Antibody recognition of a helix and strand surface on a DUF3303 protein

The site on this DUF3303 domain-containing protein, from the Terrabacteria group, poses a problem of mixed chemistry. Its helices and strands place acidic side chains beside small nonpolar ones and backbone polar groups, so an antibody Fv must cover hydrophobic surface while compensating any polar atoms it takes away from water. All structures and binding outcomes described here come from computation, and none has been measured.

The target sequence is MLFHITHRHDESTCPLHDEELGNATFGTVLATLEANVDNVIGAWTDPAGHRVFFVVEASDATQILMGLWPIIPAGTADIVPVLDTAKMLAAREEKLKS

The starting Fv is VH: QVQLQQSDAELVKPGASVKISCKASGYTYPSYSRHWAKQKPEQGLEWIGYIISYADSIKYNEKFKGKATLTADKSSSTAYMQLNSLTSEDSAVYFCKRFLKPHWGQGTTLTVSS VL: DIQMTQSPASLSVSVGETVTITCRASENIYNGVAWYQQKQGKSPQLLVYAADFLVDGVPSRFSGSGSGTQYSLKINSLQSEDFGSYYCQHYNDNTYTFGGGTRLEIK

Modelled complex:
């Protein structure tokens, strides 16, 4: 199943200017996520907006929680199940023909 | 189950180039990254680098800059490593891997012999 | 770059013994360490990541520990199938250096 993940933090927990905190949190999260979810499809960072984005394949929400473990203390995560848009449009087209 | 299938063993002459492939199967979408490692006979492992196939972003171990060139084909979930200007020091088994997953590729043996 | 010093380089032990393999990093790696087992003629396999997280399907006699610059893999009550080579790898700071390896041999 596909999931879109947005992690948000703020100025008070941002590790951008704190090398030790950054290495302990955001410096390890991608590796931990790859180890726990079935597949990491994409990962992006918006440092000025204090957000990180992931798209992953996972079969259990615990996989995602364990994957995000290094950054959970720094902020919150929105974990949203999503559909492949091209597949969704093809299925809709087929349904509308019937 | 995700599987990584590497290209067959290669026997090449010094000065040649070789391109090793690593095809991933068993999942719907390309993985974020593919890593490569080198192991000489009866020796330890060396990390070569990774490629982020989505963005073609690459990181090399400094030791392998200029020796290795990483590429990826997003549509076939296949990563490639080209090794240039081969010498006997390049004779090794080369592995591809998804980072921190249980299973690696089966390895590709490269023999550089005059 | 962060260097990994793995010890011992080789170890001869009997079935049933307890083994500890260590890796020392040249700087703090914040538990960003993995441990691999490689049997002769096979690809390496992941045992432990994040210093102490055991991969599903790995026997519970394996455990990882450590913090800062010092990390260990412990094998309790060693079995005949545990002989082979073991490697640590750090993955902090976007570099991925392996330790030199430990060959575990039957005594």
């Amino acid at each position: 199943m596909l999931f879109h993940i947005t992690h948000r933090h703020d100025e008070s927990t941002c590790p951008l200017h704190d090398e030790e905190l950054g290495n302990a949190t955001f410096g390890t999260v991608l590796a931990t996520l790859e180890a726990n979810v079935d597949n990491v499809i994409g990962a992006w960072t918006d440092p000025a907006g204090h957000r990180v984005f992931f798209v992953v394949e996972a079969s259990d929400a615990t996989q995602i929680l364990m994957g995000l473990w290094p950054i959970i203390p720094a902020g919150t995560a929105d974990i949203v199940p999503v559909l492949d848009t091209a597949k969704m449009l093809a299925a809709r087209e087929e349904k509308l023909k019937s | 189950q995700v599987q990584l299938q590497q290209s067959d063993a290669e026997l090449v002459k010094p000065g040649a180039s070789v391109k090793i492939s690593c095809k991933a199967s068993g999942y719907t979408y390309p993985s974020y990254s593919r890593h490569w490692a080198k192991q000489k006979p009866e020796q330890g492992l060396e990390w070569i680098g990774y490629i982020i196939s989505y963005a073609d972003s690459i990181k090399y171990n400094e030791k392998f800059k200029g020796k290795a060139t990483l590429t990826a084909d997003k549509s076939s979930s296949t990563a490639y490593m080209q090794l240039n200007s081969l010498t006997s020091e390049d004779s090794a088994v080369y592995f591809c891997k998804r980072f921190l997953k249980p299973h690696w590729g089966q390895g590709t043996t490269l023999t550089v012999s005059s | 770059d962060i260097q990994m010093t793995q010890s011992p380089a080789s170890l001869s032990v009997s079935v049933g013994e307890t083994v500890t393999i260590t890796c020392r990093a040249s700087e703090n790696i914040y538990n960003g360490v993995a441990w691999y087992q490689q049997k002769q003629g096979k690809s390496p396999q992941l045992l432990v990541y994040a210093a102490d997280f055991l991969v599903d399907g790995v026997p519970s006699r394996f455990s990882g520990s450590g913090s800062g610059t010092q990390y260990s893999l412990k094998i309790n009550s060693l079995q005949s199938e545990d002989f082979g080579s073991y490697y640590c790898q750090h993955y902090n700071d976007n570099t991925y250096t392996f330790g030199g390896g430990t060959r575990l041999e039957i005594k």

Numbering is sequential along each chain, not by an antibody convention. Binder residues are marked heavy or light, and unmarked residues belong to the target. Each step applies several mutations together to the working design, the best one found up to that point.

The first step changes heavy tyrosine 32 to leucine, light tyrosine 30 to leucine and light tyrosine 91 to serine. The predicted effect on binding is unfavorable. Beforehand, heavy Tyr32 lies against Leu30 and the strand from Val40 to Ala43, light Tyr30 covers Glu20, Asn23 and Ala24, and light Tyr91 meets Ala31. The variant cannot be placed reliably on the target, so the responsible mutation is unknown, and the starting design stays.

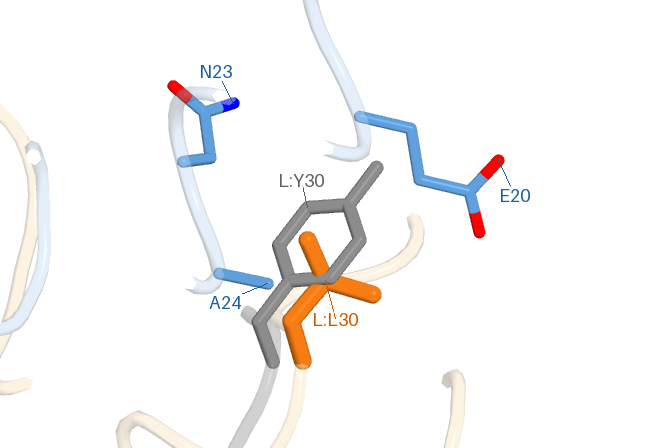
Light tyrosine 30 to leucine beside Glu20, Asn23 and Ala24, with the old side chain gray, the new one orange and target residues blue. Only one of the repeated predictions is pictured each time, with dashes for its possible hydrogen bonds; a bond that most other predictions lack is treated as absent in the text.

The second step changes heavy threonine 28, heavy phenylalanine 99 and light aspartate 93, each to asparagine. Given these mutations, the binder is expected to bind better. Heavy Asn28 hydrogen bonds to Glu57, which the threonine only grazes. Heavy Asn99 trades the ring's contact with Ala31 for packing and a hydrogen bond at Glu34, and light Asn93 pairs its backbone with that of Gly27. Elsewhere, light Asn92 gains contact with Thr28 and light Phe53 with Met66. Amide donors plausibly suit the two carboxylates, although no mutation is tested alone. All three enter the working design.

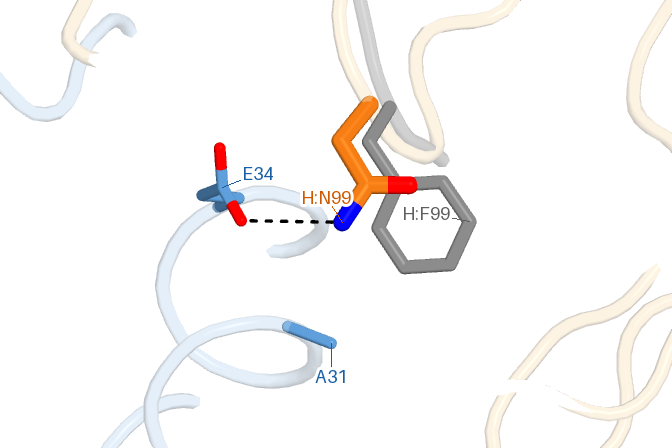
Heavy phenylalanine 99 to asparagine, with Ala31 and Glu34.

The third step changes heavy tyrosine 29 to tryptophan, heavy tyrosine 54 to leucine and light tyrosine 49 to aspartate. Modelled association is strongly disfavored relative to the working design. Heavy Tyr29 ordinarily rests on Leu2, Ile41 and Glu57 and hydrogen bonds to Asp84, heavy Tyr54 covers Gly42 and Trp44, and light Tyr49, a framework residue, meets Ala35 and Asn36. No dependable structure emerges to show which replacement is costly, and none is kept.

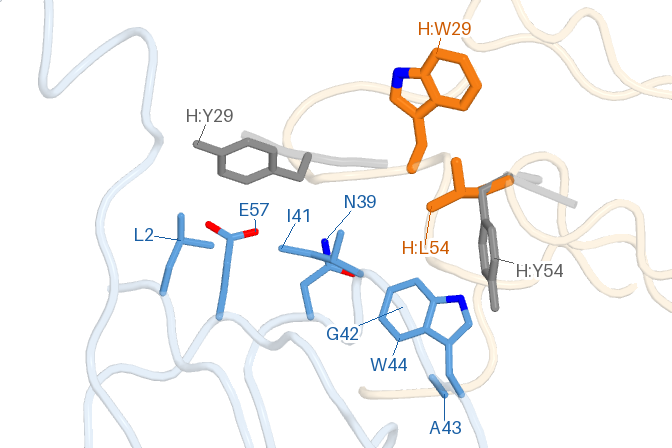
Heavy tyrosine 29 to tryptophan and heavy tyrosine 54 to leucine, overlaid on the earlier pose near Leu2, Ile41, Gly42 and Trp44.

The fourth step changes heavy proline 30 to serine, light phenylalanine 53 to methionine and light asparagine 93 to tyrosine. Computationally, this variant binds less well. Heavy Ser30 remains as marginal as the proline, light Met53 retains Met66, and light Tyr93 keeps the backbone bond to Gly27 while adding packing there. Light Asn92 loses Thr28, which may contribute, but the contacts otherwise explain little. The working design is unchanged.

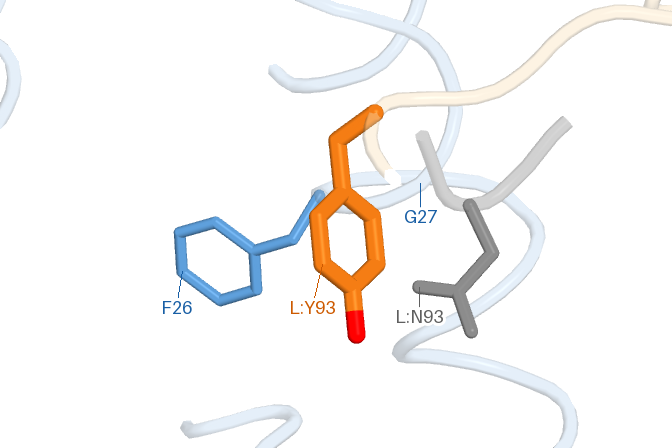
Light asparagine 93 to tyrosine near Phe26 and Gly27, with the old binder overlaid on the new pose.

The fifth step changes heavy tyrosine 29 to phenylalanine, heavy tyrosine 32 to asparagine and heavy asparagine 99 to lysine. The computed effect is very unfavorable. Phenylalanine lacks the hydroxyl available to Asp84, asparagine removes a ring from the strand around Val40, and lysine replaces the amide bonded to Glu34. The variant has no trustworthy pose and is discarded, despite offering that glutamate an opposite charge.

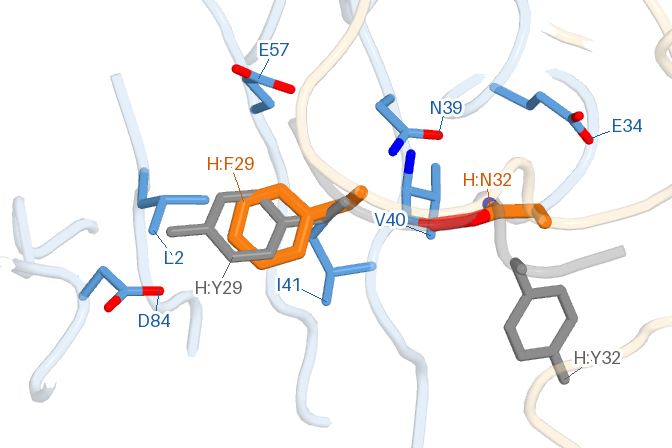
Heavy tyrosine 29 to phenylalanine and heavy tyrosine 32 to asparagine, with Leu2, Val40, Ile41 and Asp84.

The sixth step changes heavy serine 33 to glutamate, heavy tyrosine 54 to isoleucine, heavy lysine 101 to arginine and light tyrosine 49 to leucine. So altered, the binder is expected to bind far worse. In the working design, which stands, heavy Ser33 hydrogen bonds to Glu34 and heavy Lys101 to the backbone of Glu34, Val37 and Asp38. A new carboxylate beside Glu34 could be repelled, but two contacting tyrosines also disappear and the new arrangement is unresolved.

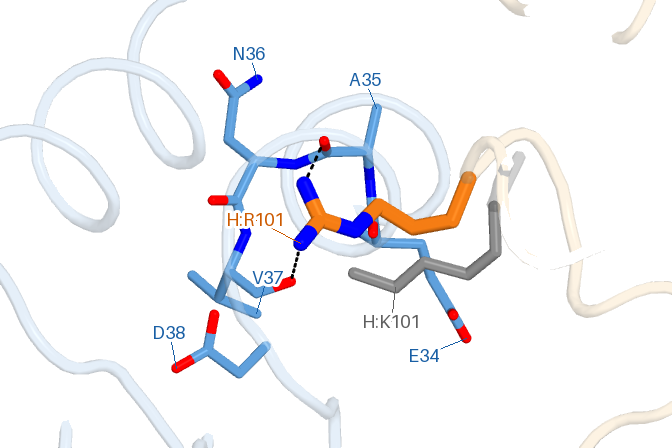
Heavy lysine 101 to arginine, with the target segment from Glu34 to Asp38.

The seventh step changes heavy aspartate 56 to glycine, light isoleucine 29 to valine and light phenylalanine 53 to methionine. Predicted association is favored over the working design. Heavy residue 56 has no persistent target contact in either form, light Val29 just brushes Thr28, and light Met53 takes over the packing against Met66. Heavy Tyr54 gains a hydrogen bond to Trp44. Removing negative charge may help against an acidic site, but the contacts give no clear cause. The three mutations are carried forward.

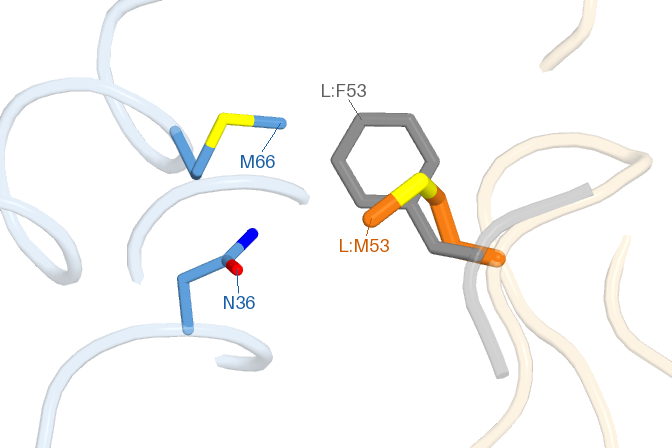
Light phenylalanine 53 to methionine, with Asn36 and Met66.

The eighth step changes heavy proline 30 to alanine, heavy tyrosine 32 to proline, light valine 29 back to isoleucine and light tyrosine 91 to histidine. In the computation, this variant binds more favorably. Heavy Ala30 packs against Ile41 and forms a backbone hydrogen bond to Asn39, possibly because alanine has the backbone NH that proline lacks. Heavy Pro32 gives up the tyrosine's broad strand contact, and light His91 scarcely reaches Ala31. Heavy Tyr29 and heavy Ser31 lose their hydrogen bonds, while heavy Asn28 gains packing on Glu57 and heavy Tyr54 on Ile41 and Gly42. The first heavy loop appears to settle differently against the strand, and this variant becomes the working design.

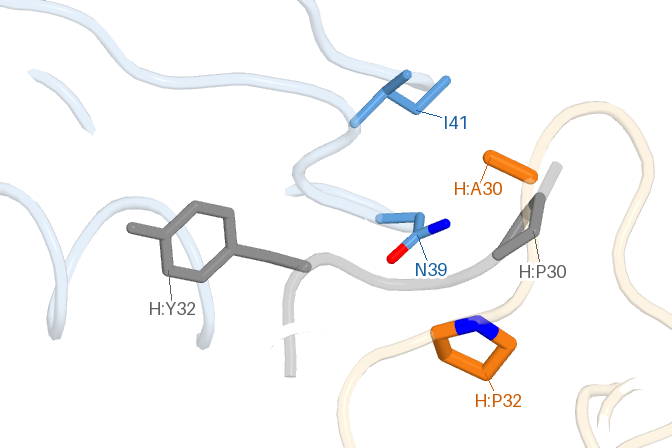
Heavy tyrosine 32 to proline and heavy proline 30 to alanine near Asn39 and Ile41, with the old binder overlaid on the new pose.

The ninth step changes heavy tyrosine 29 to leucine, heavy tyrosine 54 to histidine, heavy leucine 100 to isoleucine and light asparagine 92 to alanine. The predicted effect is strongly unfavorable. Both original tyrosines touch Ile41, heavy Leu100 lies over Ala31 and Ala35, and light Asn92 meets Thr28. Reshaping the strand and helix contacts together may spoil the fit, though there is no credible pose to confirm it. The mutations are dropped.

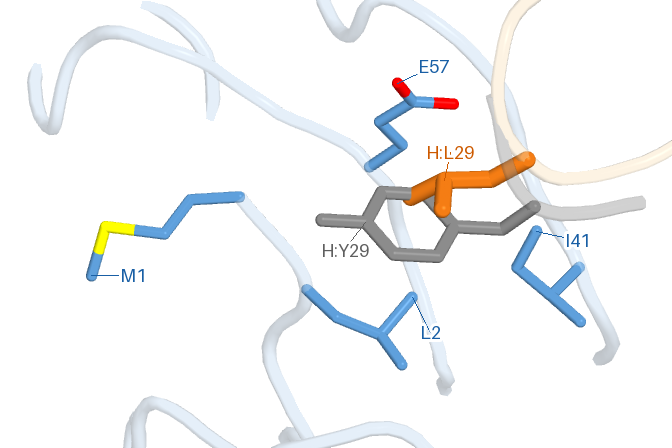
Heavy tyrosine 29 to leucine, with Met1, Leu2, Ile41 and Glu57.

The tenth step changes heavy tyrosine 29 to aspartate, heavy tyrosine 54 to phenylalanine, light tyrosine 30 to phenylalanine and light histidine 91 to tyrosine. With these, much weaker binding is expected. Heavy Asp29 forms a salt bridge with Lys87 but abandons Leu2 and Ile41 and sits close to the like charge of Glu57, from which heavy Asn28 disengages. Heavy Phe54 retains only Ile41. Since light Phe30 preserves its packing and light Tyr91 regains Ala31, the cost probably lies in the heavy chain. The working design stays.

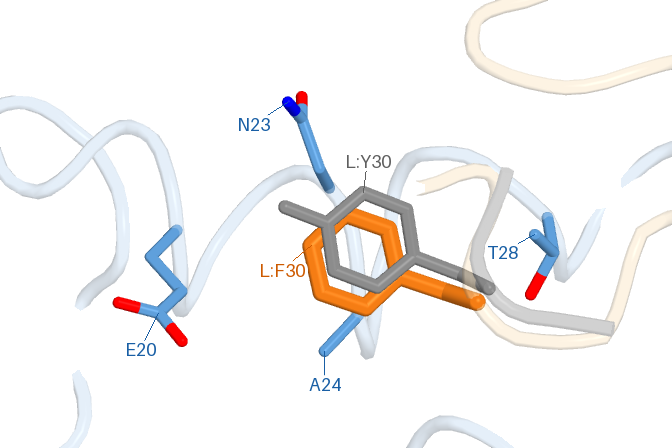
Light tyrosine 30 to phenylalanine, with Glu20, Asn23, Ala24 and Thr28.

The eleventh step changes heavy asparagine 28 to leucine, heavy lysine 101 to tyrosine and light tyrosine 30 to arginine. Computed association is heavily disfavored. Leucine cannot donate a side-chain hydrogen bond to Glu57, and tyrosine seems a poor substitute for an ammonium group serving the backbone of Glu34, Ala35 and Val37. The ring over Ala24 also goes. These remain inferences because the variant's placement is uncertain, and it is set aside.

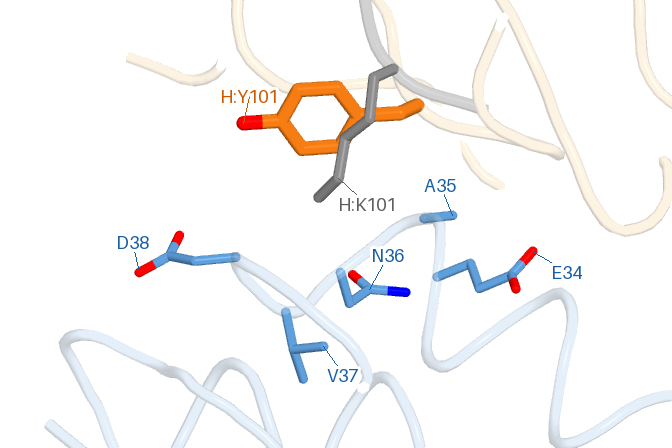
Heavy lysine 101 to tyrosine, with Glu34, Ala35, Val37 and Asp38.

The twelfth step changes heavy tyrosine 54 to histidine, heavy asparagine 99 to arginine and light histidine 91 to tryptophan. As modelled, the variant binds far less well. It shrinks the ring covering Ile41 to Ala43, enlarges the one near Ala31 and yields no reliable complex. As in the fifth step, a long cation may fit beside Glu34 less well than a compact amide, although neither step isolates that change. Nothing is retained.

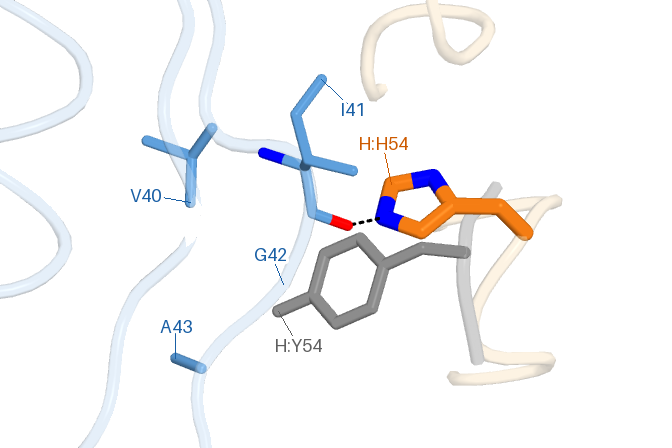
Heavy tyrosine 54 to histidine, with the target strand from Val40 to Ala43.

The thirteenth step changes heavy asparagine 28 to threonine, heavy proline 32 to asparagine and light asparagine 93 to aspartate. The predicted effect is a large loss of binding. Heavy Thr28 still bonds to Glu57 but no longer packs there. Heavy Asn32 gains hydrogen bonds to the backbone of Val40 and Ile41, while heavy Ala30 loses Ile41. Light Asp93 forfeits the asparagine's bonds to Asn23 and Gly27. The new strand bonds apparently do not repay these losses, and the working design stands.

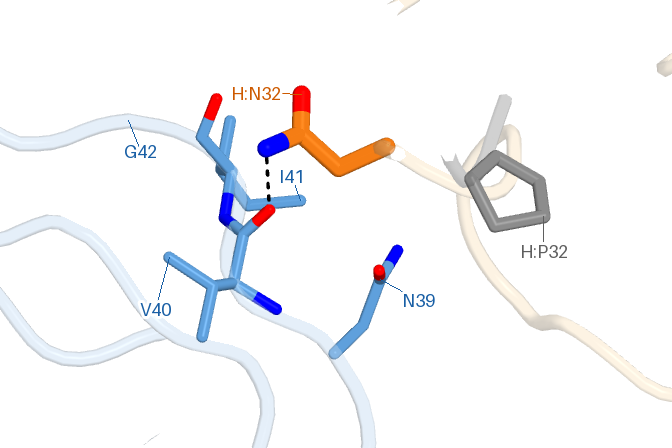
Heavy proline 32 to asparagine, with Asn39, Val40, Ile41 and Gly42.

The fourteenth step changes heavy proline 32 to tyrosine, heavy tyrosine 54 to serine and light asparagine 93 to tyrosine. Given these, the binder is expected to bind much worse. Serine is probably too small to cover Ile41 to Ala43, and light Tyr93 replaces the residue bonded to Asn23. Without a convincing pose, the contribution of the restored heavy Tyr32 is unknown. The variant is not adopted.

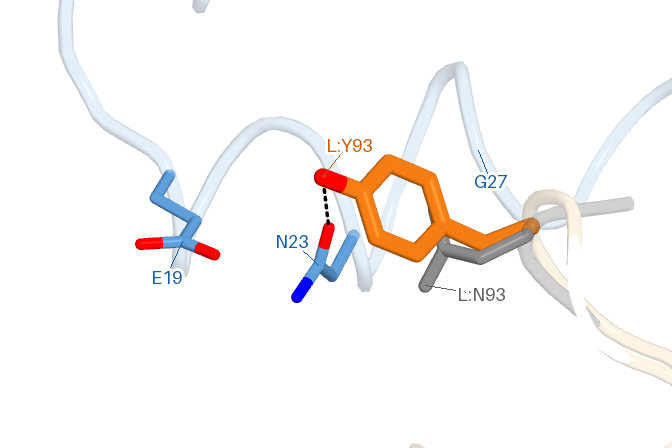
Light asparagine 93 to tyrosine, with Glu19, Asn23 and Gly27.

The fifteenth step changes heavy asparagine 28 to aspartate, heavy leucine 100 to aspartate and light tyrosine 49 to glutamate. Modelled association is strongly disfavored. One carboxylate replaces a partner of Glu57, and two replace side chains resting on Ala35. Repulsion and the cost of burying charge are reasonable explanations, though the bound geometry is undetermined. The working design is kept.

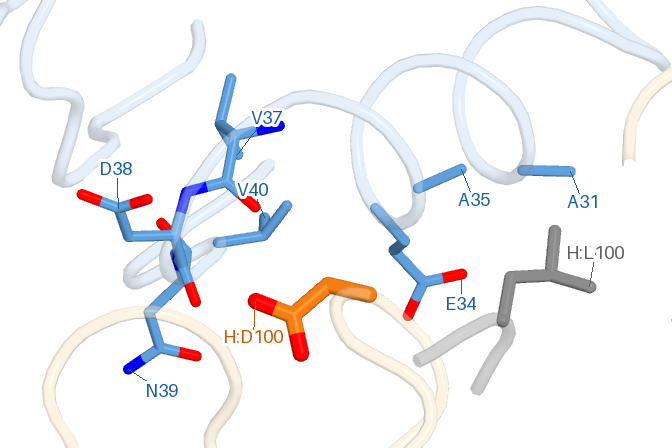
Heavy leucine 100 to aspartate, overlaid on the earlier pose near Ala31, Glu34 and Ala35.

The sixteenth step changes heavy serine 31 to tyrosine, heavy leucine 100 to glycine and light tyrosine 30 to serine. Computationally, binding is far poorer. The pose shifts, with heavy Tyr31 reaching Leu2, Ile41, Glu57 and Asp84 and heavy His35 engaging Glu34. However, heavy Gly100 loses Ala31 and Ala35, light Ser30 loses Glu20, and the hydrogen bonds of heavy Asn28 and heavy Ala30 break. The added contacts seem worth less than those displaced, and the variant is discarded.

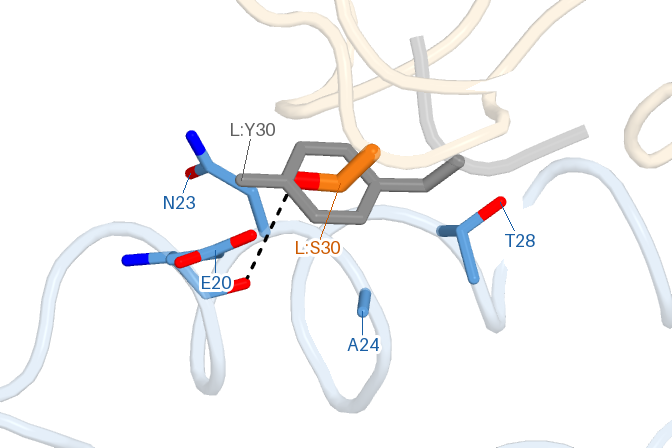
Light tyrosine 30 to serine, with Glu20, Asn23, Ala24 and Thr28.

The seventeenth step changes heavy arginine 98 to histidine, heavy asparagine 99 to glutamate and light tyrosine 49 to histidine. The computed effect is very unfavorable. The original residues hydrogen bond to the Asp38 backbone, Glu34 and Asn36, respectively. The histidines may fall short of those partners and the glutamate may repel Glu34, but no secure structure distinguishes these possibilities. None is carried forward.

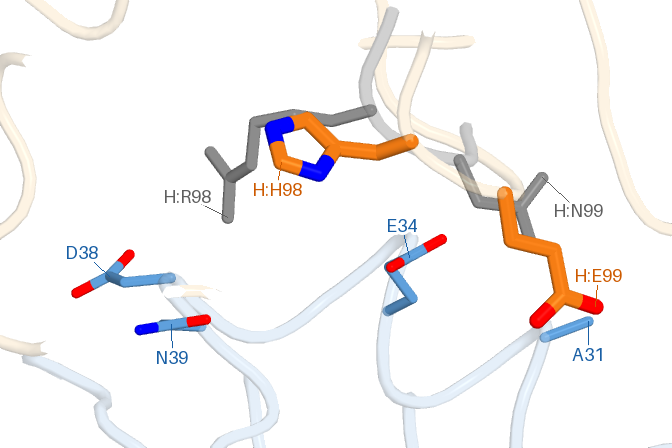
Heavy asparagine 99 to glutamate and heavy arginine 98 to histidine, with Ala31, Glu34, Asp38 and Asn39.

The eighteenth step changes heavy tyrosine 29 to glycine, heavy alanine 30 to valine, heavy leucine 100 to phenylalanine and light tyrosine 49 to histidine. The resulting binder is expected to bind far worse. In a shifted pose with some new hydrogen bonds, heavy Val30 meets Ile41 and Glu57, and heavy Phe100 still covers Ala31 and Ala35. Yet heavy Gly29 loses the ring's packing, light His49 lacks the bond to Asn36, heavy Asn28 leaves Glu57 and heavy Tyr54 leaves Gly42. These losses presumably dominate, and the working design stays.

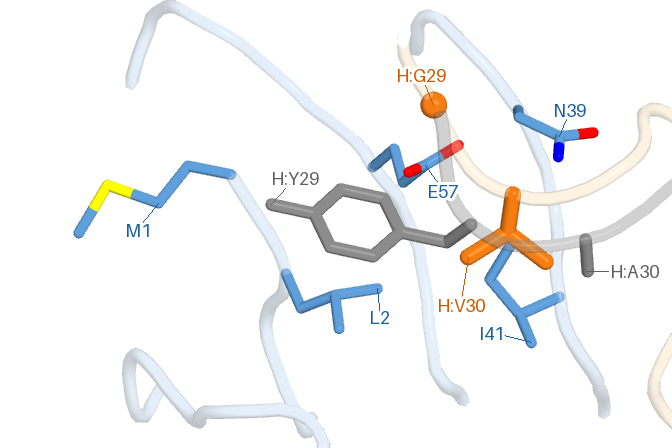
Heavy alanine 30 to valine and heavy tyrosine 29 to glycine, with Leu2, Asn39, Ile41 and Glu57.

The best design overall is that of the eighth step. It differs from the start by heavy Asn28, Ala30, Pro32, Gly56 and Asn99 and by light Met53, His91 and Asn93. It is predicted to bind far better than the starting Fv, with moderate confidence in the modelled interface.

Its sequence is VH: QVQLQQSDAELVKPGASVKISCKASGYNYASPSRHWAKQKPEQGLEWIGYIISYAGSIKYNEKFKGKATLTADKSSSTAYMQLNSLTSEDSAVYFCKRNLKPHWGQGTTLTVSS VL: DIQMTQSPASLSVSVGETVTITCRASENIYNGVAWYQQKQGKSPQLLVYAADMLVDGVPSRFSGSGSGTQYSLKINSLQSEDFGSYYCQHHNNNTYTFGGGTRLEIK

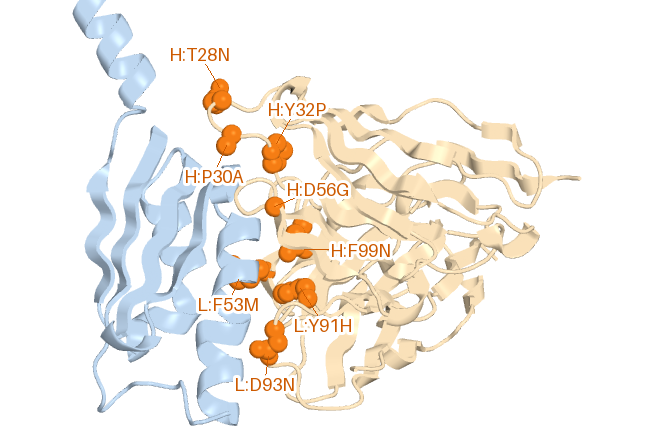
The whole final complex, with the target pale blue, the binder pale orange and side chains that differ from the start as orange spheres.

The predictions favor a binder that offers neutral amides to the site's polar side chains, with heavy Asn28 at Glu57, heavy Asn99 at Glu34 and light Asn93 at Asn23. The basic heavy Arg98 and heavy Lys101 serve the backbone between Glu34 and Asp38. On the strands, the favored packing comes from heavy Tyr29, heavy Tyr54 and the small heavy Ala30 around Ile41, while a ring at heavy position 32 is dispensable in that setting. On the helices, it comes from heavy Leu100 over Ala31 and Ala35, light Tyr49 at Ala35 and Asn36, light Asn92 at Thr28 and an aromatic ring at light position 30.

Because the mutations come in groups, these preferences are inferred from combinations. Within that limit, the predictions argue against acids near Glu34, Glu57 or the helical alanines, against long cations at heavy position 99, and against replacing heavy Tyr29, heavy Tyr54, heavy Leu100 or light Tyr49, even when new contacts appear in exchange.